# Covering a Strand-Rich Face of a YdhG-like Domain

The binder covers a mixed surface: two tryptophans in and beside one strand, a neighbouring strand of small residues ending in a phenylalanine, and a rim that carries both positive and negative charges. Greasy, polar and charged side chains therefore all have something to meet here. The target is a YdhG-like domain-containing protein, and the binder is an antibody Fv, with one heavy-chain and one light-chain variable domain. Every structure and outcome below is computed rather than measured, so real experiments could tell a different story about binding.

Target sequence: MRKVILESDPDLTEEWKWNSAVWTRSGLVCSAGAFKDHVKVNFFNGASLEDPKGLFNAGLDAKKTRAIDFSERDNIDGSALKDLVRAAVAHNLSAGKKK

Starting binder, both chains: VH: EVQLVESGGDLVKPGGSLKLSCAASGFTFSEYWMSWVRQTPDKRLEWVATIEQDGDETYYPDSVKGRFTISRDNAKNTLYLQMSSLKSEDSAMYYCARGSPFHAYTLEYWGQGTLVTVSA VL: DIVMTQSPSSLTVTAGEKVTMSCTSSQSLYYLLFEKNGLTWYQQKPGQPPKVLIYWASKRESGVPDRFTGSGSGTDFTLTISSVQAEDLAVYYCQNVKTDSLTFGGGTKLELK

In silico complex, binder last:
């Protein structure tokens, strides 16, 4: 999971804060936190992203964020995860150009 | 710099109501989860309420559920706590606290607090 | 809920001494996937609100002096101040981050002679 996210974009910055792994590029991209017996990957602007593979399964009522909630034993589609991370980066870069 | 300024604390009688406000500045308020945490006279810290960035989700401990309502106005950069059916156990310093963009499990910045006293 | 227990309730020391305080949780706070513990330490100086000192049981917040060290794993955690300074007079709280409920320890009050 962490390796897949880092491979998505070489310019991602990783921080370990708020008891989470936080990834940024031109703004917040996503974070991963453990939650009881499962892991949650939160996308800050997830509601603005195309999710053609249907990875988002939590926070679906939120106006801005989306999440992928899975157990530690689940396999995540790494290619689909990379696509979401890249879409989130692209969203941040396009928002930075608006002014 | 991040600033959180609470107001509205007062002396109230049991069964009364009070609305607290927290004015936020120095950051993009709408990007952060926010919480209220109170400090009782014995210096214990007690979580009171949490609200998501858009206000869509709110969370409360059983001790205040049904009596307290957290809300926010992102256009005014203001967090609120509506308190009703107040009890002497609710007497505390009430802090407004900023969580993270992803959750409020860690409260990074706190205001100076506003004092609520519930006494007959 | 996870119960957080801190000891001692208070400490009195001389400036320059090493101080150690304990926080224990009723359930393990360790996350195997991250190889880290979900525990936050807060410092509250007199007349001030609490502030974060340490994330992930051991990661210092930006601007926190390196004399503050968080350690421990699972259910047993320690905050150590290697050489206490006058400005460290405060109450120290631990908090678990493994549940939706924000639960705090009862605090350890640090006083200087």
């Amino acid at each position: 999971m962490r390796k897949v996210i880092l491979e998505s974009d070489p310019d991602l910055t990783e921080e370990w804060k708020w008891n989470s792994a936080v990834w940024t590029r031109s703004g917040l991209v996503c974070s991963a936190g453990a939650f009881k017996d499962h892991v949650k990957v939160n996308f800050f602007n997830g509601a603005s992203l195309e999710d053609p593979k249907g990875l988002f399964n939590a926070g679906l009522d939120a106006k801005k964020t989306r999440a992928i909630d899975f157990s530690e034993r689940d396999n995540i589609d790494g290619s689909a995860l990379k696509d979401l991370v890249r879409a989130a980066v692209a969203h941040n870069l396009s928002a930075g150009k608006k002014k | 710099e991040v600033q959180l300024v609470e107001s509205g604390g007062d002396l109230v009688k049991p069964g009364g109501s009070l609305k607290l406000s927290c004015a936020a500045s120095g950051f993009t308020f709408s990007e952060y989860w926010m919480s209220w945490v109170r400090q009782t006279p014995d210096k214990r810290l007690e979580w009171v309420a949490t609200i998501e960035q858009d206000g869509d989700e709110t969370y409360y401990p059983d001790s205040v559920k049904g009596r307290f309502t957290i809300s926010r106005d992102n256009a005014k950069n203001t967090l609120y706590l509506q308190m009703s059916s107040l009890k002497s156990e609710d007497s505390a310093m009430y802090y407004c606290a900023r969580g993270s963009p992803f959750h409020a499990y860690t409260l990074e910045y706190w205001g100076q607090g506003t004092l609520v006293t519930v006494s007959a | 809920d996870i119960v957080m227990t801190q000891s001692p309730s208070s400490l009195t020391v001389t400036a320059g001494e090493k101080v150690t305080m304990s926080c224990t949780s009723s359930q393990s706070l360790y996350y195997l996937l991250f190889e880290k513990n979900g525990l936050t330490w807060y410092q509250q100086k007199p007349g001030q609100p609490p502030k974060v000192l340490i994330y992930w049981a051991s990661k210092r917040e930006s601007g926190v002096p390196d004399r503050f060290t968080g350690s421990g794993s699972g259910t047993d955690f320690t905050l150590t101040i290697s050489s206490v300074q006058a400005e460290d007079l405060a109450v120290y709280y631990c908090q678990n981050v493994k549940t939706d409920s924000l639960t705090f320890g009862g605090g350890t009050k640090l006083e200087l002679k």

Residues are numbered sequentially along each chain, not by an antibody scheme. "The template" is the best design so far, and each mutant is compared with it.

## CDR-H2 and the heart of CDR-H3

With heavy-chain Asp56Arg in place, the binder is predicted to underperform the template. The swap turns a negative CDR-H2 side chain into a longer, positive one. Neither the starting design nor the mutant has a pose clear enough to trust, so contacts cannot explain the result. The template stays as it was.

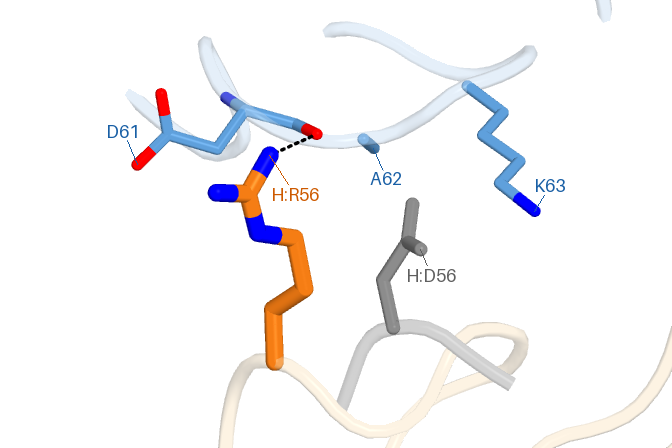
In this close-up the old side chain is gray, the new one orange and the target blue, showing heavy-chain Asp56Arg near target Asp61, Ala62 and Lys63. These views use one predicted model apiece and draw its polar contacts as dashes; the discussion ignores those that don't recur across predictions.

If heavy-chain His103Phe + Tyr105Asp goes ahead, the template is predicted to be outperformed. Both residues sit in CDR-H3, and their old contacts cannot be read. In the mutant, heavy-chain Phe103 spreads over target Ser20, Ser31, Ala32, Gly33, Phe35, Lys40 and Asn42, while heavy-chain Asp105 rests against target Asn19. A large aromatic side chain plausibly suits so broad a contact, but the two swaps are not separated. Together they become the new template.

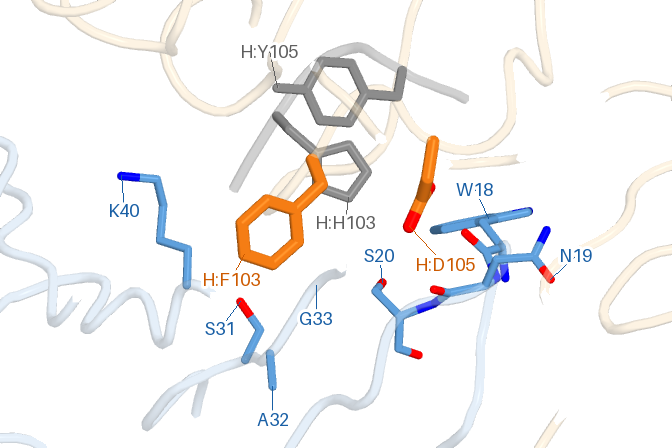
Heavy-chain His103Phe + Tyr105Asp, with target Trp18, Asn19, Ser20, Ser31, Ala32, Gly33 and Lys40.

Engagement of the target by the heavy-chain Asp54Tyr + heavy-chain Asp105His + light-chain Asp100Glu mutant is predicted to wane severely. In the template, heavy-chain Asp54 in CDR-H2 touches target Ala62 and Lys63 and hydrogen-bonds to the backbone of Lys63 and Lys64. Light-chain Asp100 in CDR-L3 lies against target Phe35 and Lys36 and bonds to the Lys36 backbone; heavy-chain Asp105 meets target Asn19. The mutant offers no reliable pose, so which swap does the damage stays open. The template is kept.

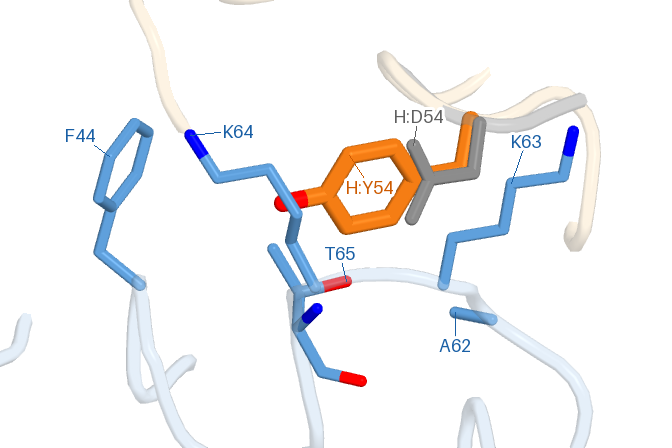
Heavy-chain Asp54Tyr, laid onto the earlier design's pose, with target Phe44, Ala62, Lys63, Lys64 and Thr65.

Judged on binding to the target, the heavy-chain Asp54Glu + heavy-chain Glu108Trp + light-chain Leu39Asn mutant is predicted to bind about as strongly as the template. Heavy-chain Glu54 keeps the contacts of Asp54 and adds target Lys64 and the backbone of Thr65, perhaps because it keeps the negative charge. In CDR-H3, Trp108 trades a hydrogen bond to target Trp18 for contact with Lys17 and Trp18. In CDR-L1, Asn39 gives up only a faint touch on target Asn19. None of these swaps is carried forward.

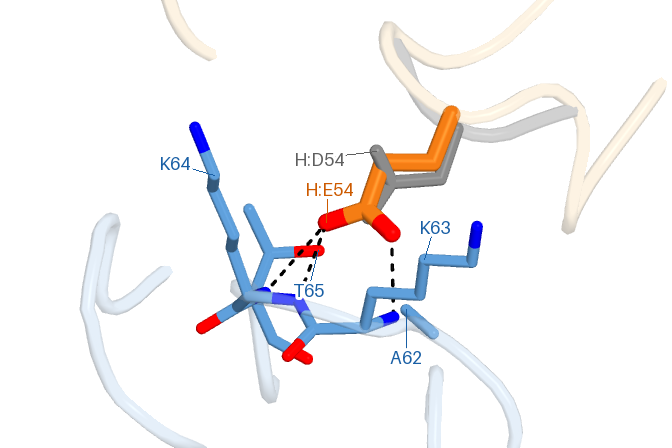
Heavy-chain Asp54Glu, with target Ala62, Lys63, Lys64 and Thr65.

The heavy-chain Phe103Tyr + heavy-chain Asp105Tyr + light-chain Lys36Ile mutant's predicted binding to the target falls far short of the template's. The template has heavy-chain Phe103 across the strands, heavy-chain Asp105 on target Asn19, and light-chain Lys36, from CDR-L1, against target Trp16. No trustworthy pose shows what replaces them. One possible cost is the loss of charge at heavy-chain position 105, though the three swaps cannot be told apart. The template stands.

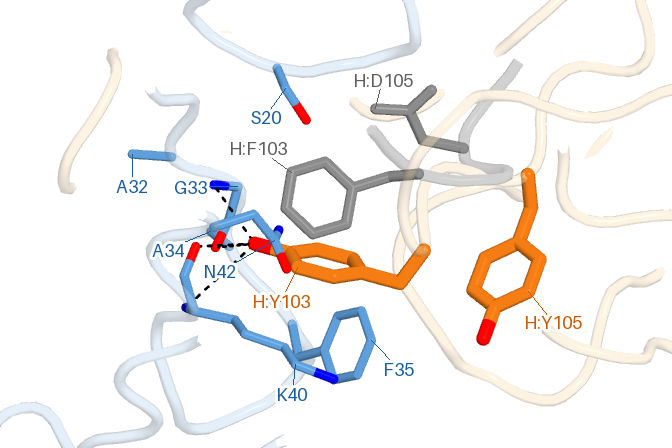
Heavy-chain Phe103Tyr + Asp105Tyr, with target Ser20, Ala32, Gly33, Ala34, Phe35, Lys40 and Asn42.

## The CDR-L1 rim and the base of CDR-H3

Swap in light-chain Leu32Lys and the binder is expected to end up binding much like the template. Leu32 sits in CDR-L1 and only grazes target Glu72; Lys32 makes no lasting contact. Opposite charges could attract here, but the model shows no such pairing. With so little at stake on either side, a near-tie is unsurprising. The template does not change.

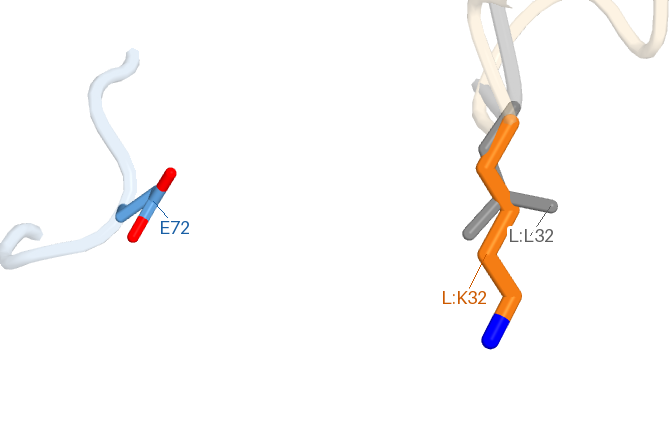
Light-chain Leu32Lys, with target Glu72.

With heavy-chain Ser100Asp + light-chain Leu32Arg + light-chain Asn37Asp in place, the binder is predicted to roughly match the template. At the base of CDR-H3, heavy-chain Ser100 rests on target Trp18, and Asp100 reaches Lys17 as well. Light-chain Arg32 gains contact and hydrogen bonds with target Glu72, while Asp37 still only skims Asn19. Meanwhile heavy-chain Asp54 loses its contact with target Ala62 and its bond to the Lys63 backbone, which may offset the gains. The old template continues.

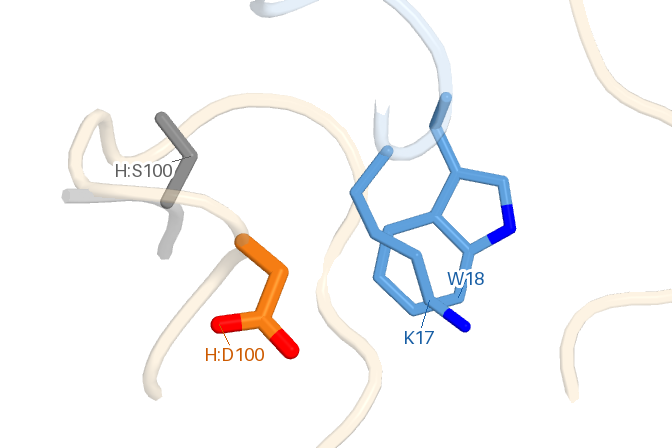
Heavy-chain Ser100Asp, with the old binder laid onto the new pose, beside target Lys17 and Trp18.

## Where CDR-L3 and CDR-H3 share the strands

If heavy-chain Asp54Asn + light-chain Asp100Thr goes ahead, the template is expected to remain the better binder by a wide margin. Heavy-chain Asp54 bonds to the backbone of target Lys63 and Lys64, and light-chain Asp100 to that of Lys36. Both swaps remove a negative charge close to lysines, a likely cost. The mutant has no dependable pose, however, and the two losses come together. The template remains.

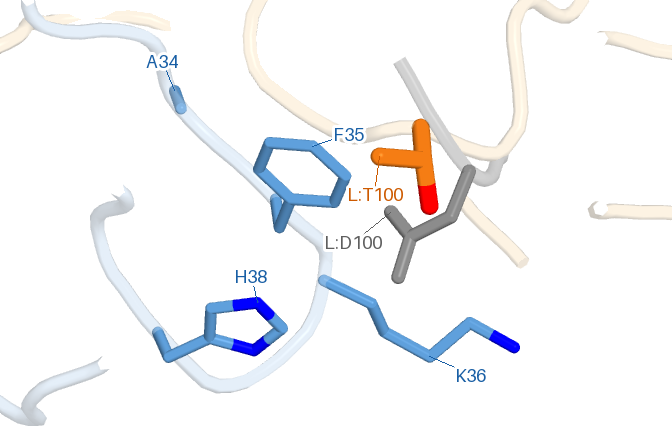
Light-chain Asp100Thr, laid onto the earlier design's pose, with target Ala34, Phe35, Lys36 and His38.

Engagement of the target by the heavy-chain Phe102Leu + light-chain Val97Glu + light-chain Asp100Ser mutant is predicted to wane severely. In CDR-H3, heavy-chain Phe102 lies against target Val22, Leu28 and Ser31. In CDR-L3, light-chain Val97 touches target Asn19, and Asp100 holds Phe35 and Lys36. The mutant's own contacts cannot be read. Glu97 brings a charge to a spot where a small, greasy side chain sits, which may hurt, but the blame cannot be divided. Nothing is carried forward.

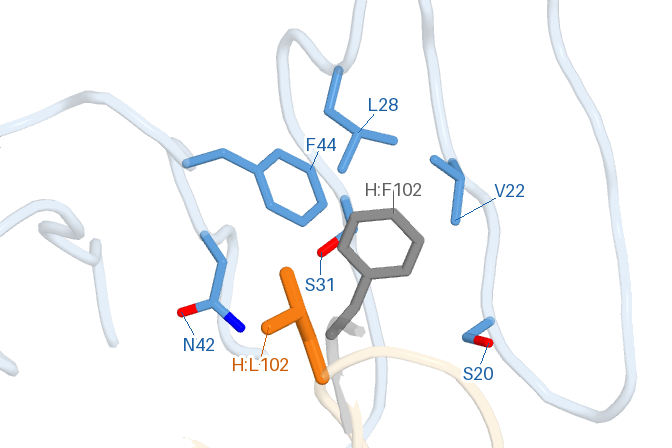
Heavy-chain Phe102Leu, with target Ser20, Val22, Leu28, Ser31, Asn42 and Phe44.

Assessed for binding to the target, the heavy-chain Phe103Gly + light-chain Leu33Ala mutant is predicted to bind less strongly than the template. Heavy-chain Phe103 spans seven target residues from both strands, and light-chain Leu33 in CDR-L1 leans on target Val39 and Glu72. Glycine has no side chain and alanine only a small one, so lost contact area is the likely reason, although no firm pose confirms it. The template is retained.

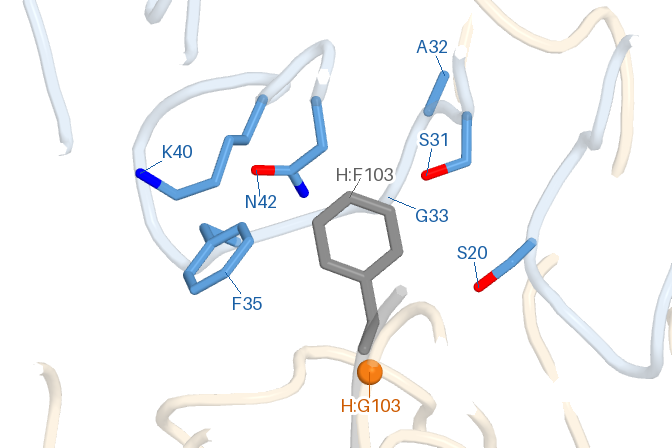
Heavy-chain Phe103Gly, with target Ser20, Ser31, Ala32, Gly33, Phe35, Lys40 and Asn42.

The heavy-chain Ser100Asn + heavy-chain Phe102Tyr + light-chain Lys98Val mutant's binding to the target is predicted to outperform the template's. Heavy-chain Ser100 rests on target Trp18, whereas Asn100 contacts Lys17 and hydrogen-bonds to its backbone, as its polar amide allows. Heavy-chain Tyr102 stays on target Val22 but exchanges Leu28 and Ser31 for Phe44. Light-chain Val98, in CDR-L3, keeps the contacts of Lys98 with target Phe35 and Lys36. Heavy-chain Asp105 also gains a bond to the Asn19 backbone. The swaps share the credit, and all three enter the new template.

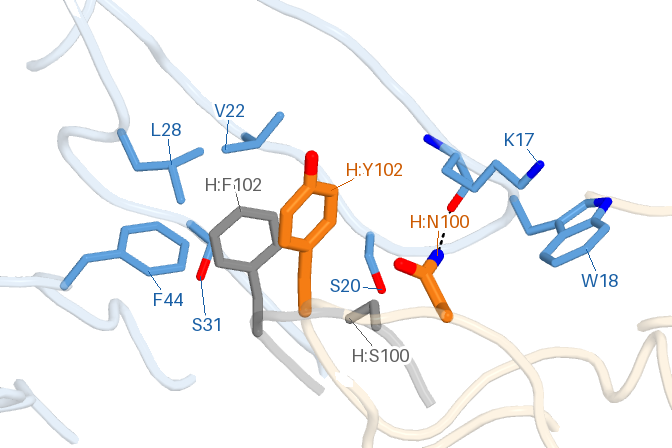
Heavy-chain Phe102Tyr + Ser100Asn, with target Lys17, Trp18, Ser20, Val22, Leu28, Ser31 and Phe44.

Swap in heavy-chain Asn100Lys + Phe103Met and the binder is expected to end up much weaker. Heavy-chain Asn100 holds the backbone of target Lys17, and Phe103 covers Ser31, Ala32, Gly33, Phe35 and Lys40. Lys100 would place a positive charge near the positive Lys17, a plausible source of repulsion. Met103 is still greasy but not aromatic. The pose is too uncertain to say which swap matters more, and the template holds.

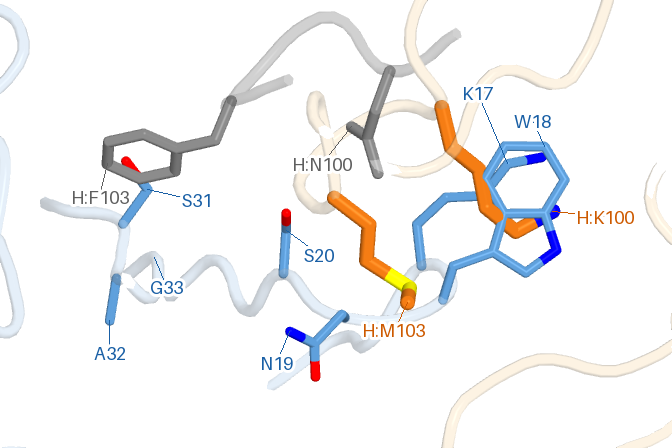
Heavy-chain Asn100Lys + Phe103Met, laid onto the earlier design's pose, with target Lys17, Trp18, Asn19, Ser20, Ser31, Ala32 and Gly33.

## The CDR-L1 core

With light-chain Phe34Leu in place, the binder is predicted to outperform the template. This CDR-L1 residue keeps its contact with target Trp16, Gly33 and Ala34, and exchanges Ala32 for Val39. Nearby, light-chain Tyr31 picks up target Phe35. Leucine is smaller than phenylalanine and may fit these small residues more comfortably, though contacts shift here more than they grow. Because the swap is made alone, the predicted gain belongs to it. Leu34 joins the template.

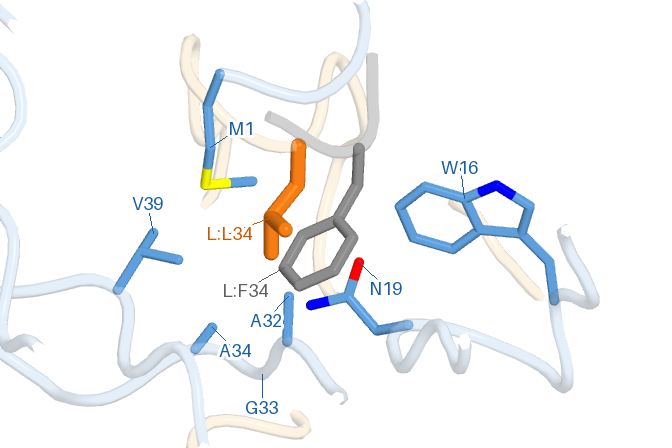
Light-chain Phe34Leu, with target Met1, Trp16, Asn19, Ala32, Gly33, Ala34 and Val39.

If heavy-chain Gln53Pro + light-chain Leu32Lys + light-chain Lys36Phe goes ahead, the template is predicted to be outperformed. Heavy-chain position 53, in CDR-H2, has no lasting target contact before or after. Light-chain residue 32 bonds to target Glu72 through its backbone in both versions. The visible change is light-chain Phe36, which keeps target Trp16 and adds Asn19, a reasonable role for an aromatic ring beside a tryptophan. Light-chain Trp56 and Glu61 also gain hydrogen bonds, to target Asn19 and Trp18. No single swap is isolated, and all three are carried forward.

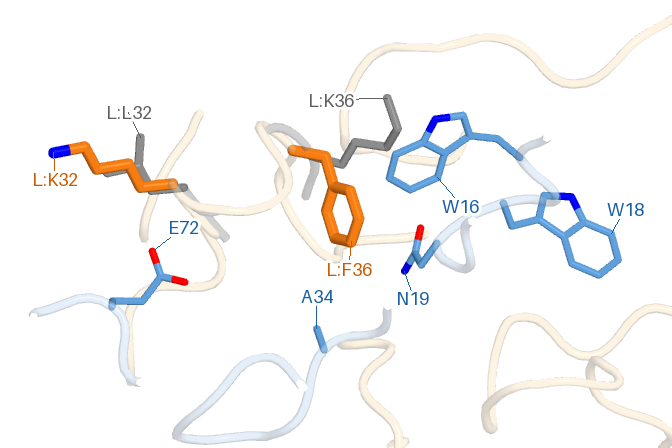
Light-chain Lys36Phe + Leu32Lys, with target Trp16, Trp18, Asn19, Ala34 and Glu72.

## CDR-H3 and the light chain around Trp18 and Asn19

Engagement of the target by the heavy-chain Asp105Asn + light-chain Val97Gln mutant is predicted to wane severely. Heavy-chain Asp105 now touches target Trp18 and Asn19 and hydrogen-bonds to Ser20 and to the backbone of Asn19 and Ser20; Asn105 keeps only contact with Asn19. Light-chain Gln97 touches target Asn19 but loses the bond that Val97 makes through its backbone. Asparagine is close to aspartate in size but uncharged, so the missing charge is a fair suspect. The template is unchanged.

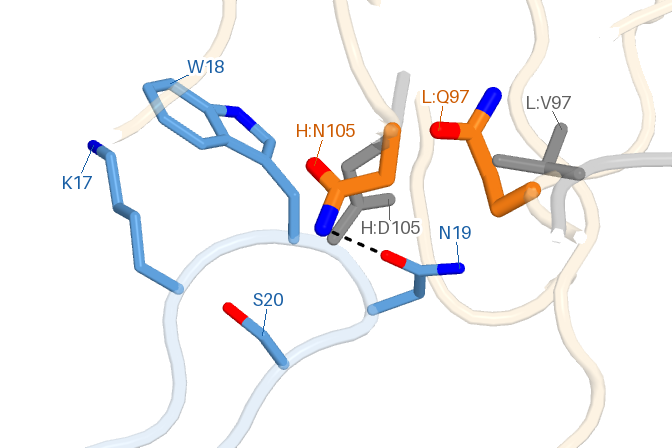
Heavy-chain Asp105Asn + light-chain Val97Gln, with target Lys17, Trp18, Asn19 and Ser20.

Judged on binding to the target, the heavy-chain Asp105Leu + light-chain Phe36Ile + light-chain Asp100Met mutant is predicted to bind far less strongly than the template. It puts at risk the heavy-chain Asp105 hydrogen bonds, the light-chain Phe36 contact with target Trp16 and Asn19, and the light-chain Asp100 bond to the Lys36 backbone. Leucine and methionine cannot replace the charge of aspartate, a likely cost. No pose is firm enough to apportion it, and the template is kept.

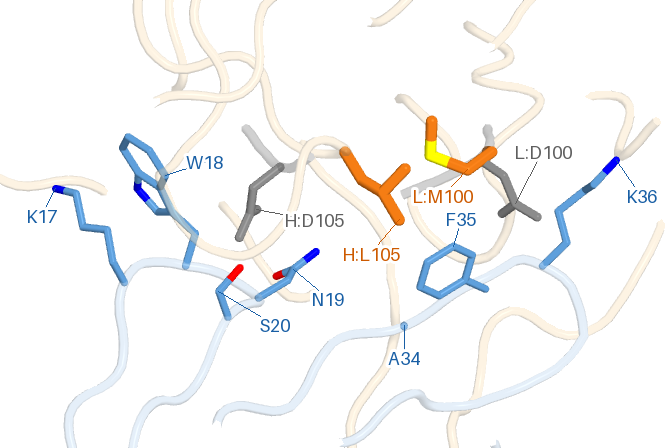
Heavy-chain Asp105Leu + light-chain Asp100Met, laid onto the earlier design's pose, with target Lys17, Trp18, Asn19, Ser20, Ala34, Phe35 and Lys36.

The heavy-chain Asn100Thr + heavy-chain Phe103Leu + light-chain Tyr31Trp mutant's predicted binding to the target falls far short of the template's. Heavy-chain Thr100 leaves target Lys17 for Trp18, and Leu103 keeps only Ala32 and Gly33 of the five residues Phe103 covers. Light-chain Trp31 touches target Ala34, Val39 and Glu72 but loses Phe35 and the bonds Tyr31 makes to the backbone of Phe35 and Lys36. Leucine's smaller size probably contributes, alongside the other losses. The template stays.

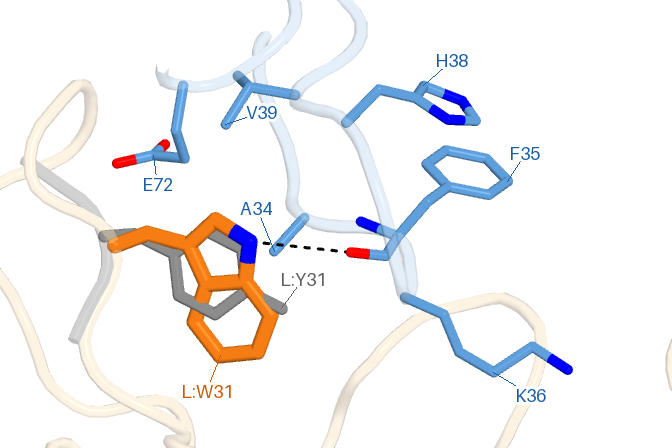
Light-chain Tyr31Trp, with target Ala34, Phe35, Lys36, His38, Val39 and Glu72.

Swap in heavy-chain Asn100Ser + heavy-chain Asp105Tyr + light-chain Leu34Phe and the binder is expected to end up much weaker. Heavy-chain Ser100 gives up target Lys17 for Trp18. Light-chain Phe34 loses Trp16, Gly33 and Ala34, touching Met1, Ala32 and Val39 instead. Yet heavy-chain Tyr105 has plenty of contacts, including hydrogen bonds to the backbone of target Asn19 and Ala32, so the contact list does not fully explain so large a drop. The template is not replaced.

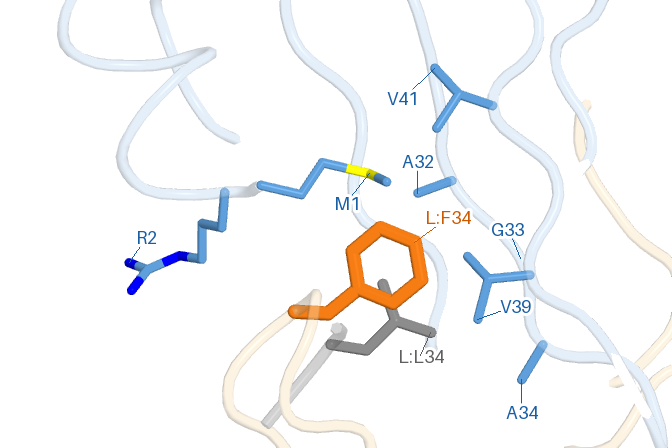
Light-chain Leu34Phe, with target Met1, Arg2, Ala32, Gly33, Ala34, Val39 and Val41.

## The assembled interface

The overall best is the template that gained heavy-chain Gln53Pro and light-chain Leu32Lys + Lys36Phe. It also carries heavy-chain Ser100Asn, Phe102Tyr, His103Phe and Tyr105Asp, and light-chain Phe34Leu and Lys98Val. It is predicted to bind far better than the starting design.

Final binder, both chains: VH: EVQLVESGGDLVKPGGSLKLSCAASGFTFSEYWMSWVRQTPDKRLEWVATIEPDGDETYYPDSVKGRFTISRDNAKNTLYLQMSSLKSEDSAMYYCARGNPYFADTLEYWGQGTLVTVSA VL: DIVMTQSPSSLTVTAGEKVTMSCTSSQSLYYKLLEFNGLTWYQQKPGQPPKVLIYWASKRESGVPDRFTGSGSGTDFTLTISSVQAEDLAVYYCQNVVTDSLTFGGGTKLELK

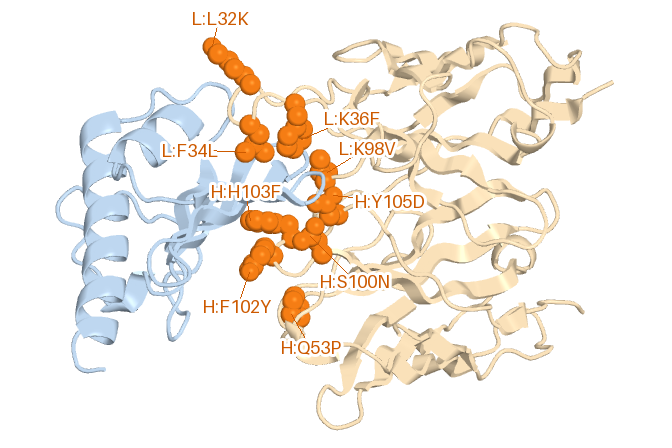
The whole final complex, with the target pale blue, the binder pale orange, and the side chains that differ from the start shown as orange spheres.

## What this target wants from a binder

The predictions favor a CDR-H3 that combines one broad aromatic residue with one negative charge. Heavy-chain Phe103 covers the small strand residues of the target, and tyrosine, glycine, methionine and leucine all appear in weaker mutants. Heavy-chain Asp105 serves target Trp18, Asn19 and Ser20, and histidine, tyrosine, asparagine and leucine all accompany large predicted losses. Every one of these swaps travels with others, so the pattern is suggestive, not proven. At heavy-chain position 100, asparagine looks best placed to hold the Lys17 backbone; lysine, threonine and serine fare badly there, again in company.

On the light chain, the clearest lesson is position 34, where leucine is favored over phenylalanine by a swap made alone. An aromatic residue at position 36 suits target Trp16 and Asn19, while isoleucine appears only in much weaker mutants. Tyr31 and Asp100 both bond to the target backbone near Phe35 and Lys36 and seem best left alone, since even the charge-keeping Asp100Glu sits in a failing mix. Val97 also seems worth keeping, as glutamate and glutamine both appear in much weaker mutants.

Some places ask for less. Light-chain position 32 tolerates leucine or lysine, as its lasting bond to target Glu72 comes from the backbone. Heavy-chain Asp54 has no contact in the final interface, so its early bonds to the lysine-rich edge do not look essential. The choices to avoid are stripping the charge from heavy-chain Asp105, shrinking heavy-chain Phe103, and placing a positive charge beside target Lys17.